# Reshaping a minibinder for a DUF1492 protein

The surface this binder covered was a helical stretch of a DUF1492 domain-containing protein from Lachnospiraceae, where glutamates and lysines lay among a few greasy side chains. The 83-residue minibinder met it with two helices.

Target sequence: MDKKILIEYADMKEEIKDLRRRIAEDKKKIEQLNKITVQDSVACGKKGNKPLRTVKITGFPQREYEKREFLLEKRIAKLQMLETDLLEKQIQVEEYIGQIKKSEIRMILRFYYIDDLSWVQVSHRMNEVFPKKRKAYTEDSCRCKHNRYLEKFEKTTETTVLKC

Starting binder: SEKKRKIRRSIIFLIHMMWRVQGEGPGSNDSFLYQLWRAMKNDPDEFKRLLKDYVDNAPKKNKKKLRKLFKKIMKKFKKLLKA

The two are predicted to dock like this:
Amino acid sequence: MDKKILIEYADMKEEIKDLRRRIAEDKKKIEQLNKITVQDSVACGKKGNKPLRTVKITGFPQREYEKREFLLEKRIAKLQMLETDLLEKQIQVEEYIGQIKKSEIRMILRFYYIDDLSWVQVSHRMNEVFPKKRKAYTEDSCRCKHNRYLEKFEKTTETTVLKC
Amino acid sequence: SEKKRKIRRSIIFLIHMMWRVQGEGPGSNDSFLYQLWRAMKNDPDEFKRLLKDYVDNAPKKNKKKLRKLFKKIMKKFKKLLKA
């Protein structure tokens, strides 16, 4: 079993969050450009059926608008691709976690990677699931168990893991 | 229009699939993607020519998959021209 799938899944979720943020910014910038056009195209002395007649503004930044429109369309298409890839990765992550023999480790990884919980929230959920443990779960104990499980294929650096 | 934007985004998605077939990252050909995007809007024959040349110049091992994607893109492009 390859722990790289967990890391790739987590990294992809962060890339998707960043891309969604950038898409929202692109939409705002396009809206700002469109507001300039609408403000400057107010028909003088309107009347008649529909103010379909608009005056084009000589100074409208057509090249800037075109480049921003391209960037937005590119990023939305990339987002669709990453979202499709994430669904495929999630299936692999669920299969990987489901093969873990020890229930304690399986639940920690499920809460952290599938349920997207913080280490504080993971510790709370672990105490709910295993209430009879002699030592209560803490943020640090859950993180440490996670790190030790993943290190079975790598060099050991336990002192780094125990830092607060 | 919103309908045209949606079809263009679908075409851009398929173009990225072509780059994935070639082992290229999504940002590796932004200059060419911009050229294709502008041609989609302004010059249908240039769009077809540019994309066909890309497929025809690709390594032999990739051409079958790229031609399938090319056919899908051309099908959507015909819809774009009608919208």

All structures and binding outcomes here were computed, not measured in a laboratory. Swaps always refer to the binder, and each candidate was built on, and compared with, the current lead.

1. G27D improved predicted binding and became the current lead. Gly27, in the loop between the two helices, had made no lasting contact. Aspartate formed salt bridges with the target's Lys74 and Lys78, suggesting that this positive patch welcomed a negative partner.

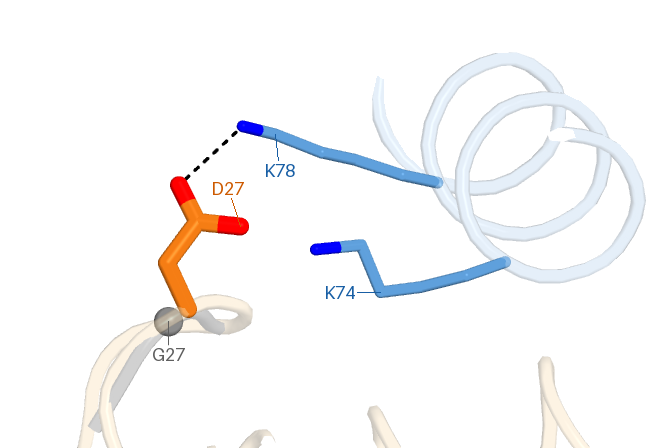
G27D beside target Lys74 and Lys78, with the old side chain in gray, the new one in orange and target residues in blue. Throughout, dashed lines are the polar contacts of just the one model drawn; only those that persist from model to model count as bonds in the text.

2. With P26N, predicted binding was reduced. The loop's proline had rested against target Lys78 and Met81, whereas asparagine only grazed them. Losing that nonpolar contact was a likely cost, and proline stayed.

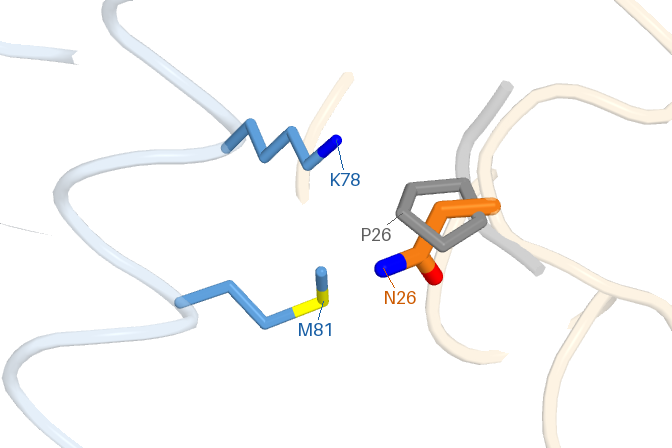
P26N near target Lys78 and Met81.

3. R20A and P26V together reduced predicted binding and were dropped. Valine kept the loop's contacts with target Lys78 and Met81. On the first helix, alanine gave up both Arg20's salt bridge to target Asp85 and its packing against Met81, making it the likelier culprit.

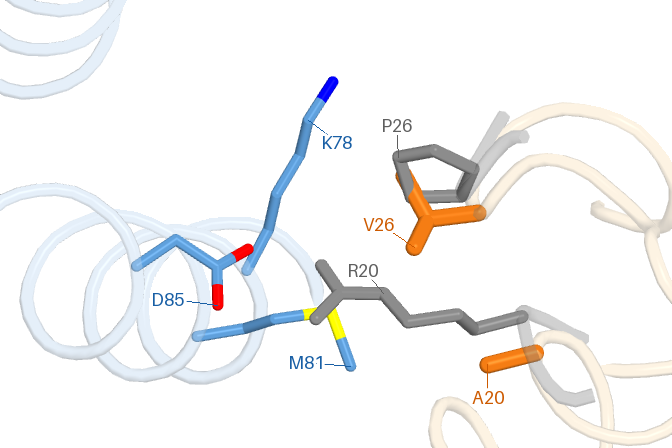
P26V and R20A with target Lys78, Met81 and Asp85.

4. The trio R8F, D30Q and R38V sharply reduced predicted binding, so the lead stood. Each swap removed a charge that had paired with the target: Arg8 with Glu69 and Glu73, Asp30 with Lys74, and Arg38 with Glu66. The candidate could not be placed reliably, leaving its new contacts unknown.

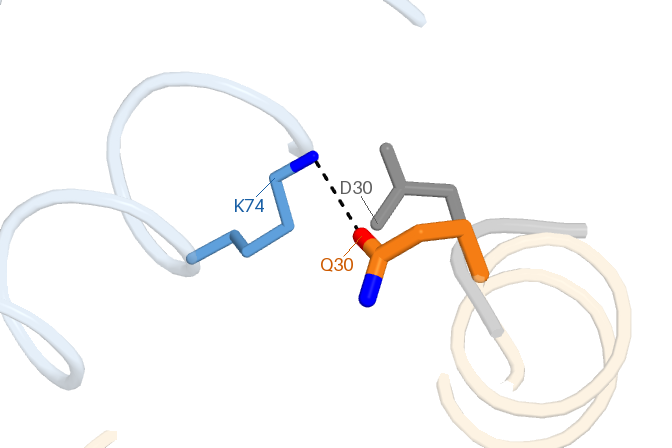
D30Q and target Lys74.

5. D27P, L33E and Y34M also greatly reduced predicted binding, left the binder's position uncertain and were discarded. Asp27 had bridged the two target lysines. On the second helix, Leu33 had lain against target Phe70 and Lys74, while Tyr34 touched Phe70 and hydrogen-bonded to Glu66. A charge beside that phenyl ring may have hurt, but the three effects could not be separated.

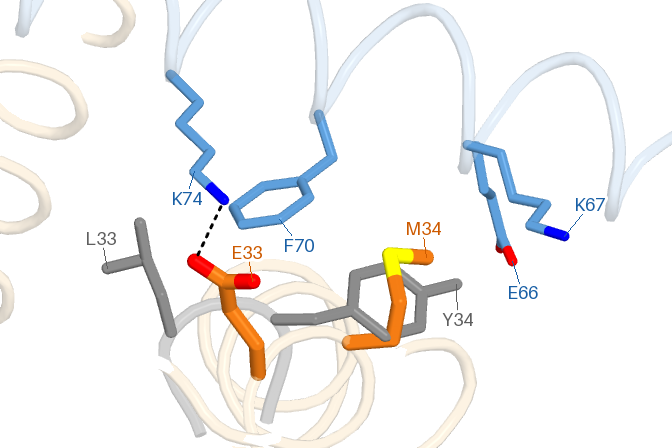
Y34M and L33E with target Glu66, Lys67, Phe70 and Lys74.

6. R20K reduced predicted binding, and arginine was retained. Lysine preserved the salt bridge to target Asp85 but lost the contact with Met81. Charge alone seemed insufficient, perhaps because arginine's broad, flat tip offers more surface to pack against.

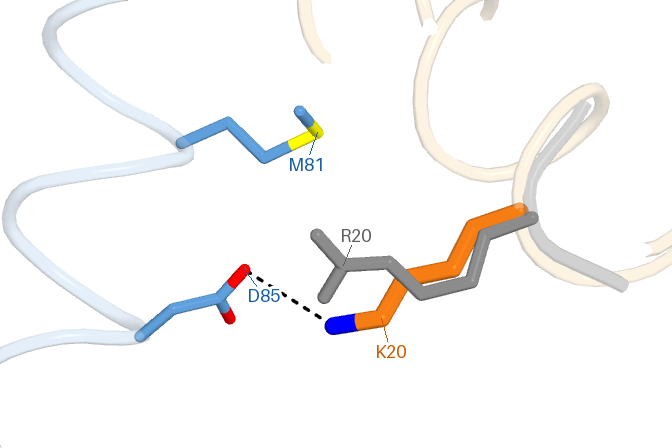
R20K beside target Met81 and Asp85.

7. Under R8F and L33F, predicted binding was greatly reduced, and neither was kept. Phe33 touched target Phe70 and Lys74, as leucine had. Phe8 leaned on target Glu73 but could not replace arginine's salt bridges to it and Glu69. Those lost pairs were a plausible cause, although the binder's Met17 and Pro26 also slipped off target Met81.

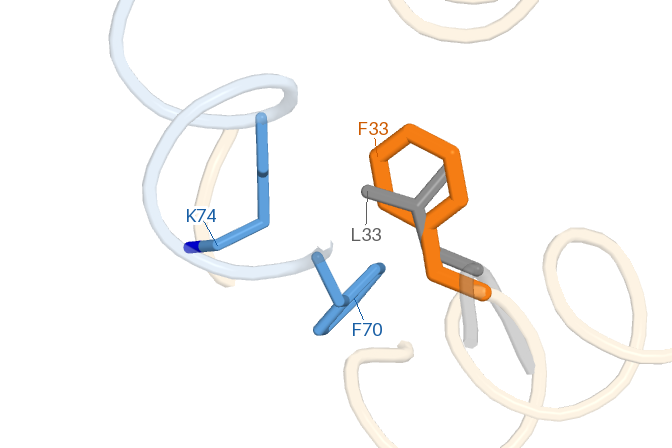
L33F with target Phe70 and Lys74.

8. Pairing L33I with W37L reduced predicted binding drastically, and the lead held. Trp37 had spread across target Glu66, Glu69 and Phe70 and donated a hydrogen bond to Glu73, while Leu33 covered Phe70 and Lys74. No trustworthy arrangement emerged, but leucine at 37 is smaller and has no side-chain donor, which may explain the drop.

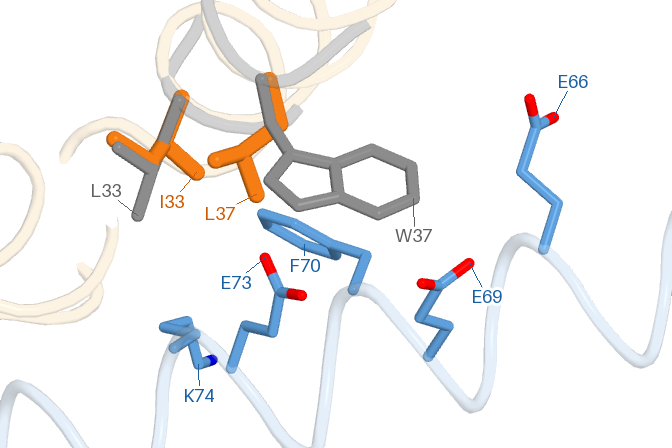
W37L and L33I, overlaid on the lead's pose, with target Glu66, Glu69, Phe70, Glu73 and Lys74.

9. R9E, W37Y and K41M left predicted binding essentially unchanged and were not adopted. Glu9 lay against target Glu73 and Ile76, just as arginine had. Tyr37 covered less ground than tryptophan but kept the Phe70 contact and the hydrogen bond to Glu73. Met41 lost lysine's salt bridge to target Glu69, while the binder's Arg5 paired with Glu69 and Glu73, possibly compensating.

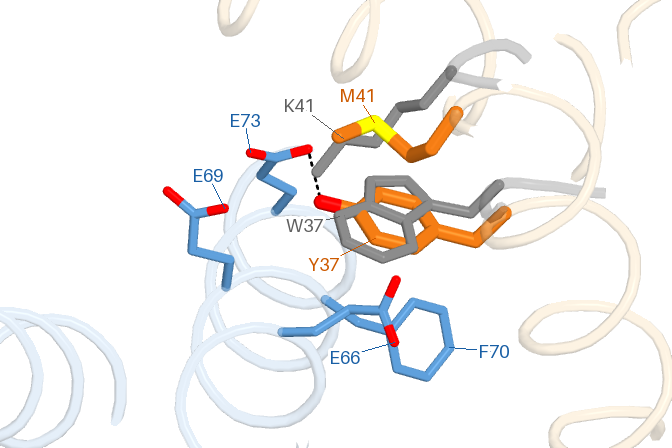
W37Y and K41M with target Glu66, Glu69, Phe70 and Glu73.

10. Predicted binding was likewise about unchanged by R9K and P26E, so the lead stayed. Lys9 kept target Ile76 but let go of Glu73, and the binder's Arg5 again found the glutamates. Glu26 traded proline's packing for a salt bridge to target Lys78, which Asp27 lost, so the loop seemed merely to hand that lysine between neighbors.

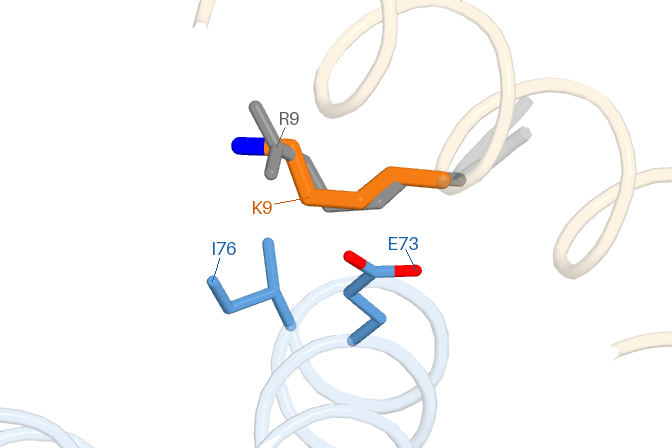
R9K near target Glu73 and Ile76.

11. D27R reduced predicted binding and was set aside. Both salt bridges to target Lys74 and Lys78 vanished, arginine found no stable partner, and neighboring Pro26 lost its contacts too. Repulsion between like charges probably pushed the loop away.

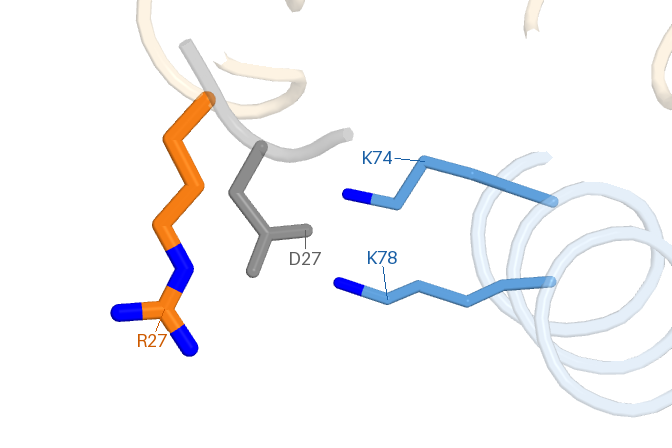
D27R with target Lys74 and Lys78.

12. Another charge reversal, R20E, reduced predicted binding and was not kept. Glutamate lost the bridge to target Asp85 and only brushed Met81, from which the binder's Met17 and Pro26 also withdrew. An acid facing another acid was presumably a poor match.

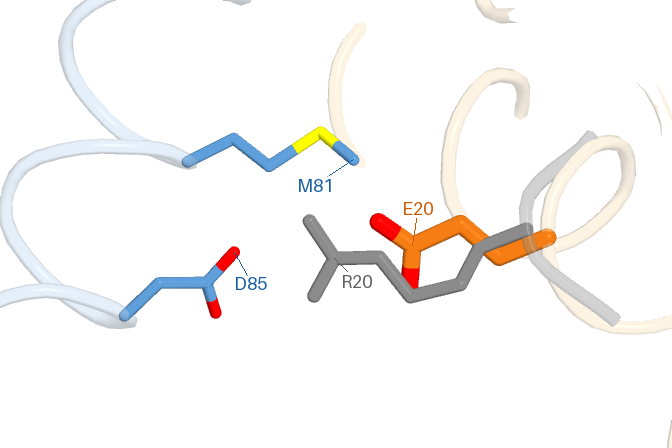
R20E beside target Met81 and Asp85.

13. R9Q with F13Y improved predicted binding, giving a new lead. Both first-helix positions kept their target partners: Glu73 and Ile76 for Gln9, Gln80 and Met81 for Tyr13. The binder's Arg5 gained a salt bridge to target Glu69, and Trp37 added packing against Glu73. These indirect changes may have helped, but the swapped residues' own contacts did not explain the gain.

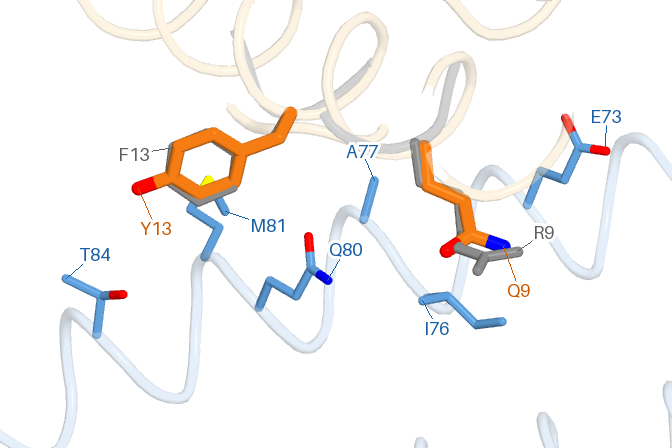
R9Q and F13Y with target Glu73, Ile76, Ala77, Gln80, Met81 and Thr84.

14. P26F, D27V and W37Y greatly reduced predicted binding, and the lead was retained. Phe26 preserved proline's contacts, and Tyr37, tolerated in candidate 9, still bonded to target Glu73 while losing Glu66 and Glu69. Val27 gave up both lysine salt bridges, and the binder's Ile12 and His16 shed nearby contacts. The missing aspartate was the strongest suspect, though it was not isolated here.

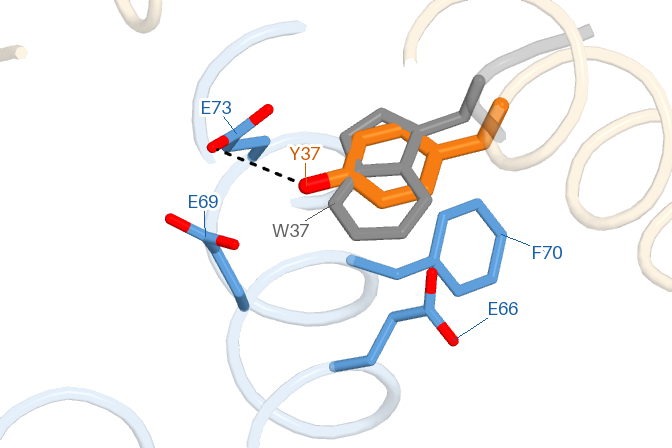
W37Y with target Glu66, Glu69, Phe70 and Glu73.

15. Q9I, H16F and L81Q improved predicted binding, and all three entered the current lead. Ile9 added target Ala77 to glutamine's contacts with Glu73 and Ile76. His16 had touched target Ala77 and Lys78, and phenylalanine extended that reach to Lys74 and Met81. The binder's own residue 81, on its fourth helix, had no lasting target contact before or after. Broader hydrophobic packing probably helped, since lysine's long carbon stem can support a ring, but no single swap could be credited.

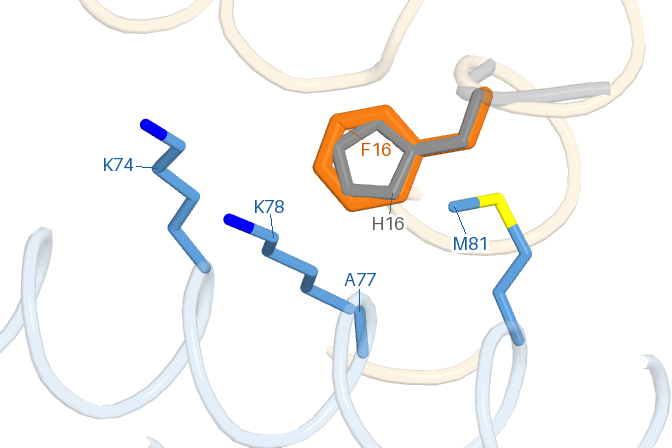
H16F with target Lys74, Ala77, Lys78 and Met81.

16. Y13S left predicted binding roughly unchanged, and tyrosine stayed. Serine replaced the ring's packing against target Gln80 and Met81 with a hydrogen bond to Gln80, while the binder's Met17 lost Met81. A large side chain was apparently optional at position 13.

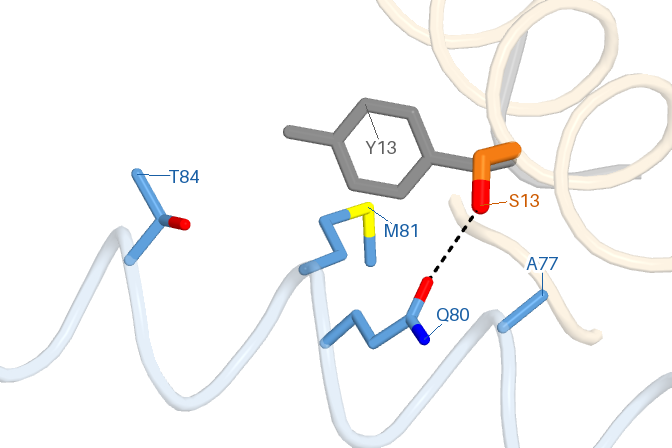
Y13S near target Ala77, Gln80, Met81 and Thr84.

17. With R5Q, M17Y and L33I, predicted binding was about unchanged, and none was carried forward. Gln5 exchanged arginine's salt bridges to target Glu69 and Glu73 for a hydrogen bond to Glu73, and lost Leu72. Tyr17 touched target Met81 as methionine had, and Ile33 kept Phe70 but not Lys74. That tolerance of isoleucine pointed toward W37L as the main problem in candidate 8.

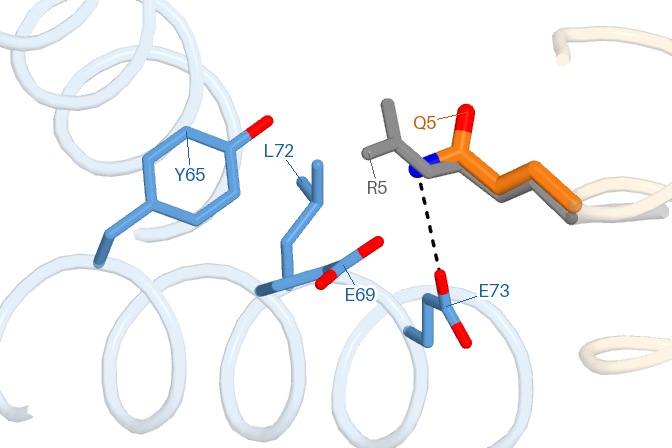
R5Q with target Tyr65, Glu69, Leu72 and Glu73.

The best design overall was candidate 15, which differed from the start by R9I, F13Y, H16F, G27D and L81Q. Its predicted binding was greatly improved over the starting binder's, and its interface was modelled with confidence.

Final binder: SEKKRKIRISIIYLIFMMWRVQGEGPDSNDSFLYQLWRAMKNDPDEFKRLLKDYVDNAPKKNKKKLRKLFKKIMKKFKKLQKA

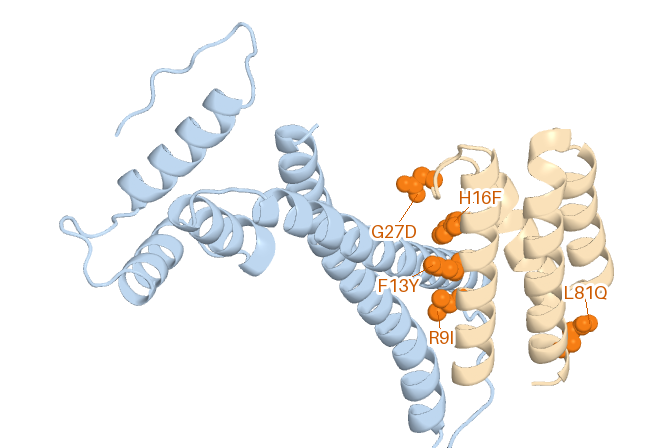
The final complex, with the target in pale blue, the binder in pale orange and side chains that differ from the start as orange spheres.

The predictions favored a hydrophobic center with matched charges around it. The clearest preferences were binder Asp27 facing target Lys74 and Lys78, and Arg20 facing Asp85 and Met81. Binder Arg8, Asp30 and Arg38 supplied further salt bridges, although they were only ever changed in combinations.

In the center, the favored design put Ile9, Ile12 and Phe16 over the target's stretch from Glu73 to Met81, with Pro26 against Lys78 and Met81. Target Phe70 was covered by an aliphatic residue at binder position 33, by Tyr34, and by a hydrogen-bonding aromatic at 37, preferably tryptophan. Positions 5, 9, 13, 17 and 41 appeared more forgiving.

The predictions argued against a positive charge at 27, lysine or glutamate at 20, and asparagine at 26. Less certainly, they also disfavored leucine at 37 and stripping the charge from 8 or 27.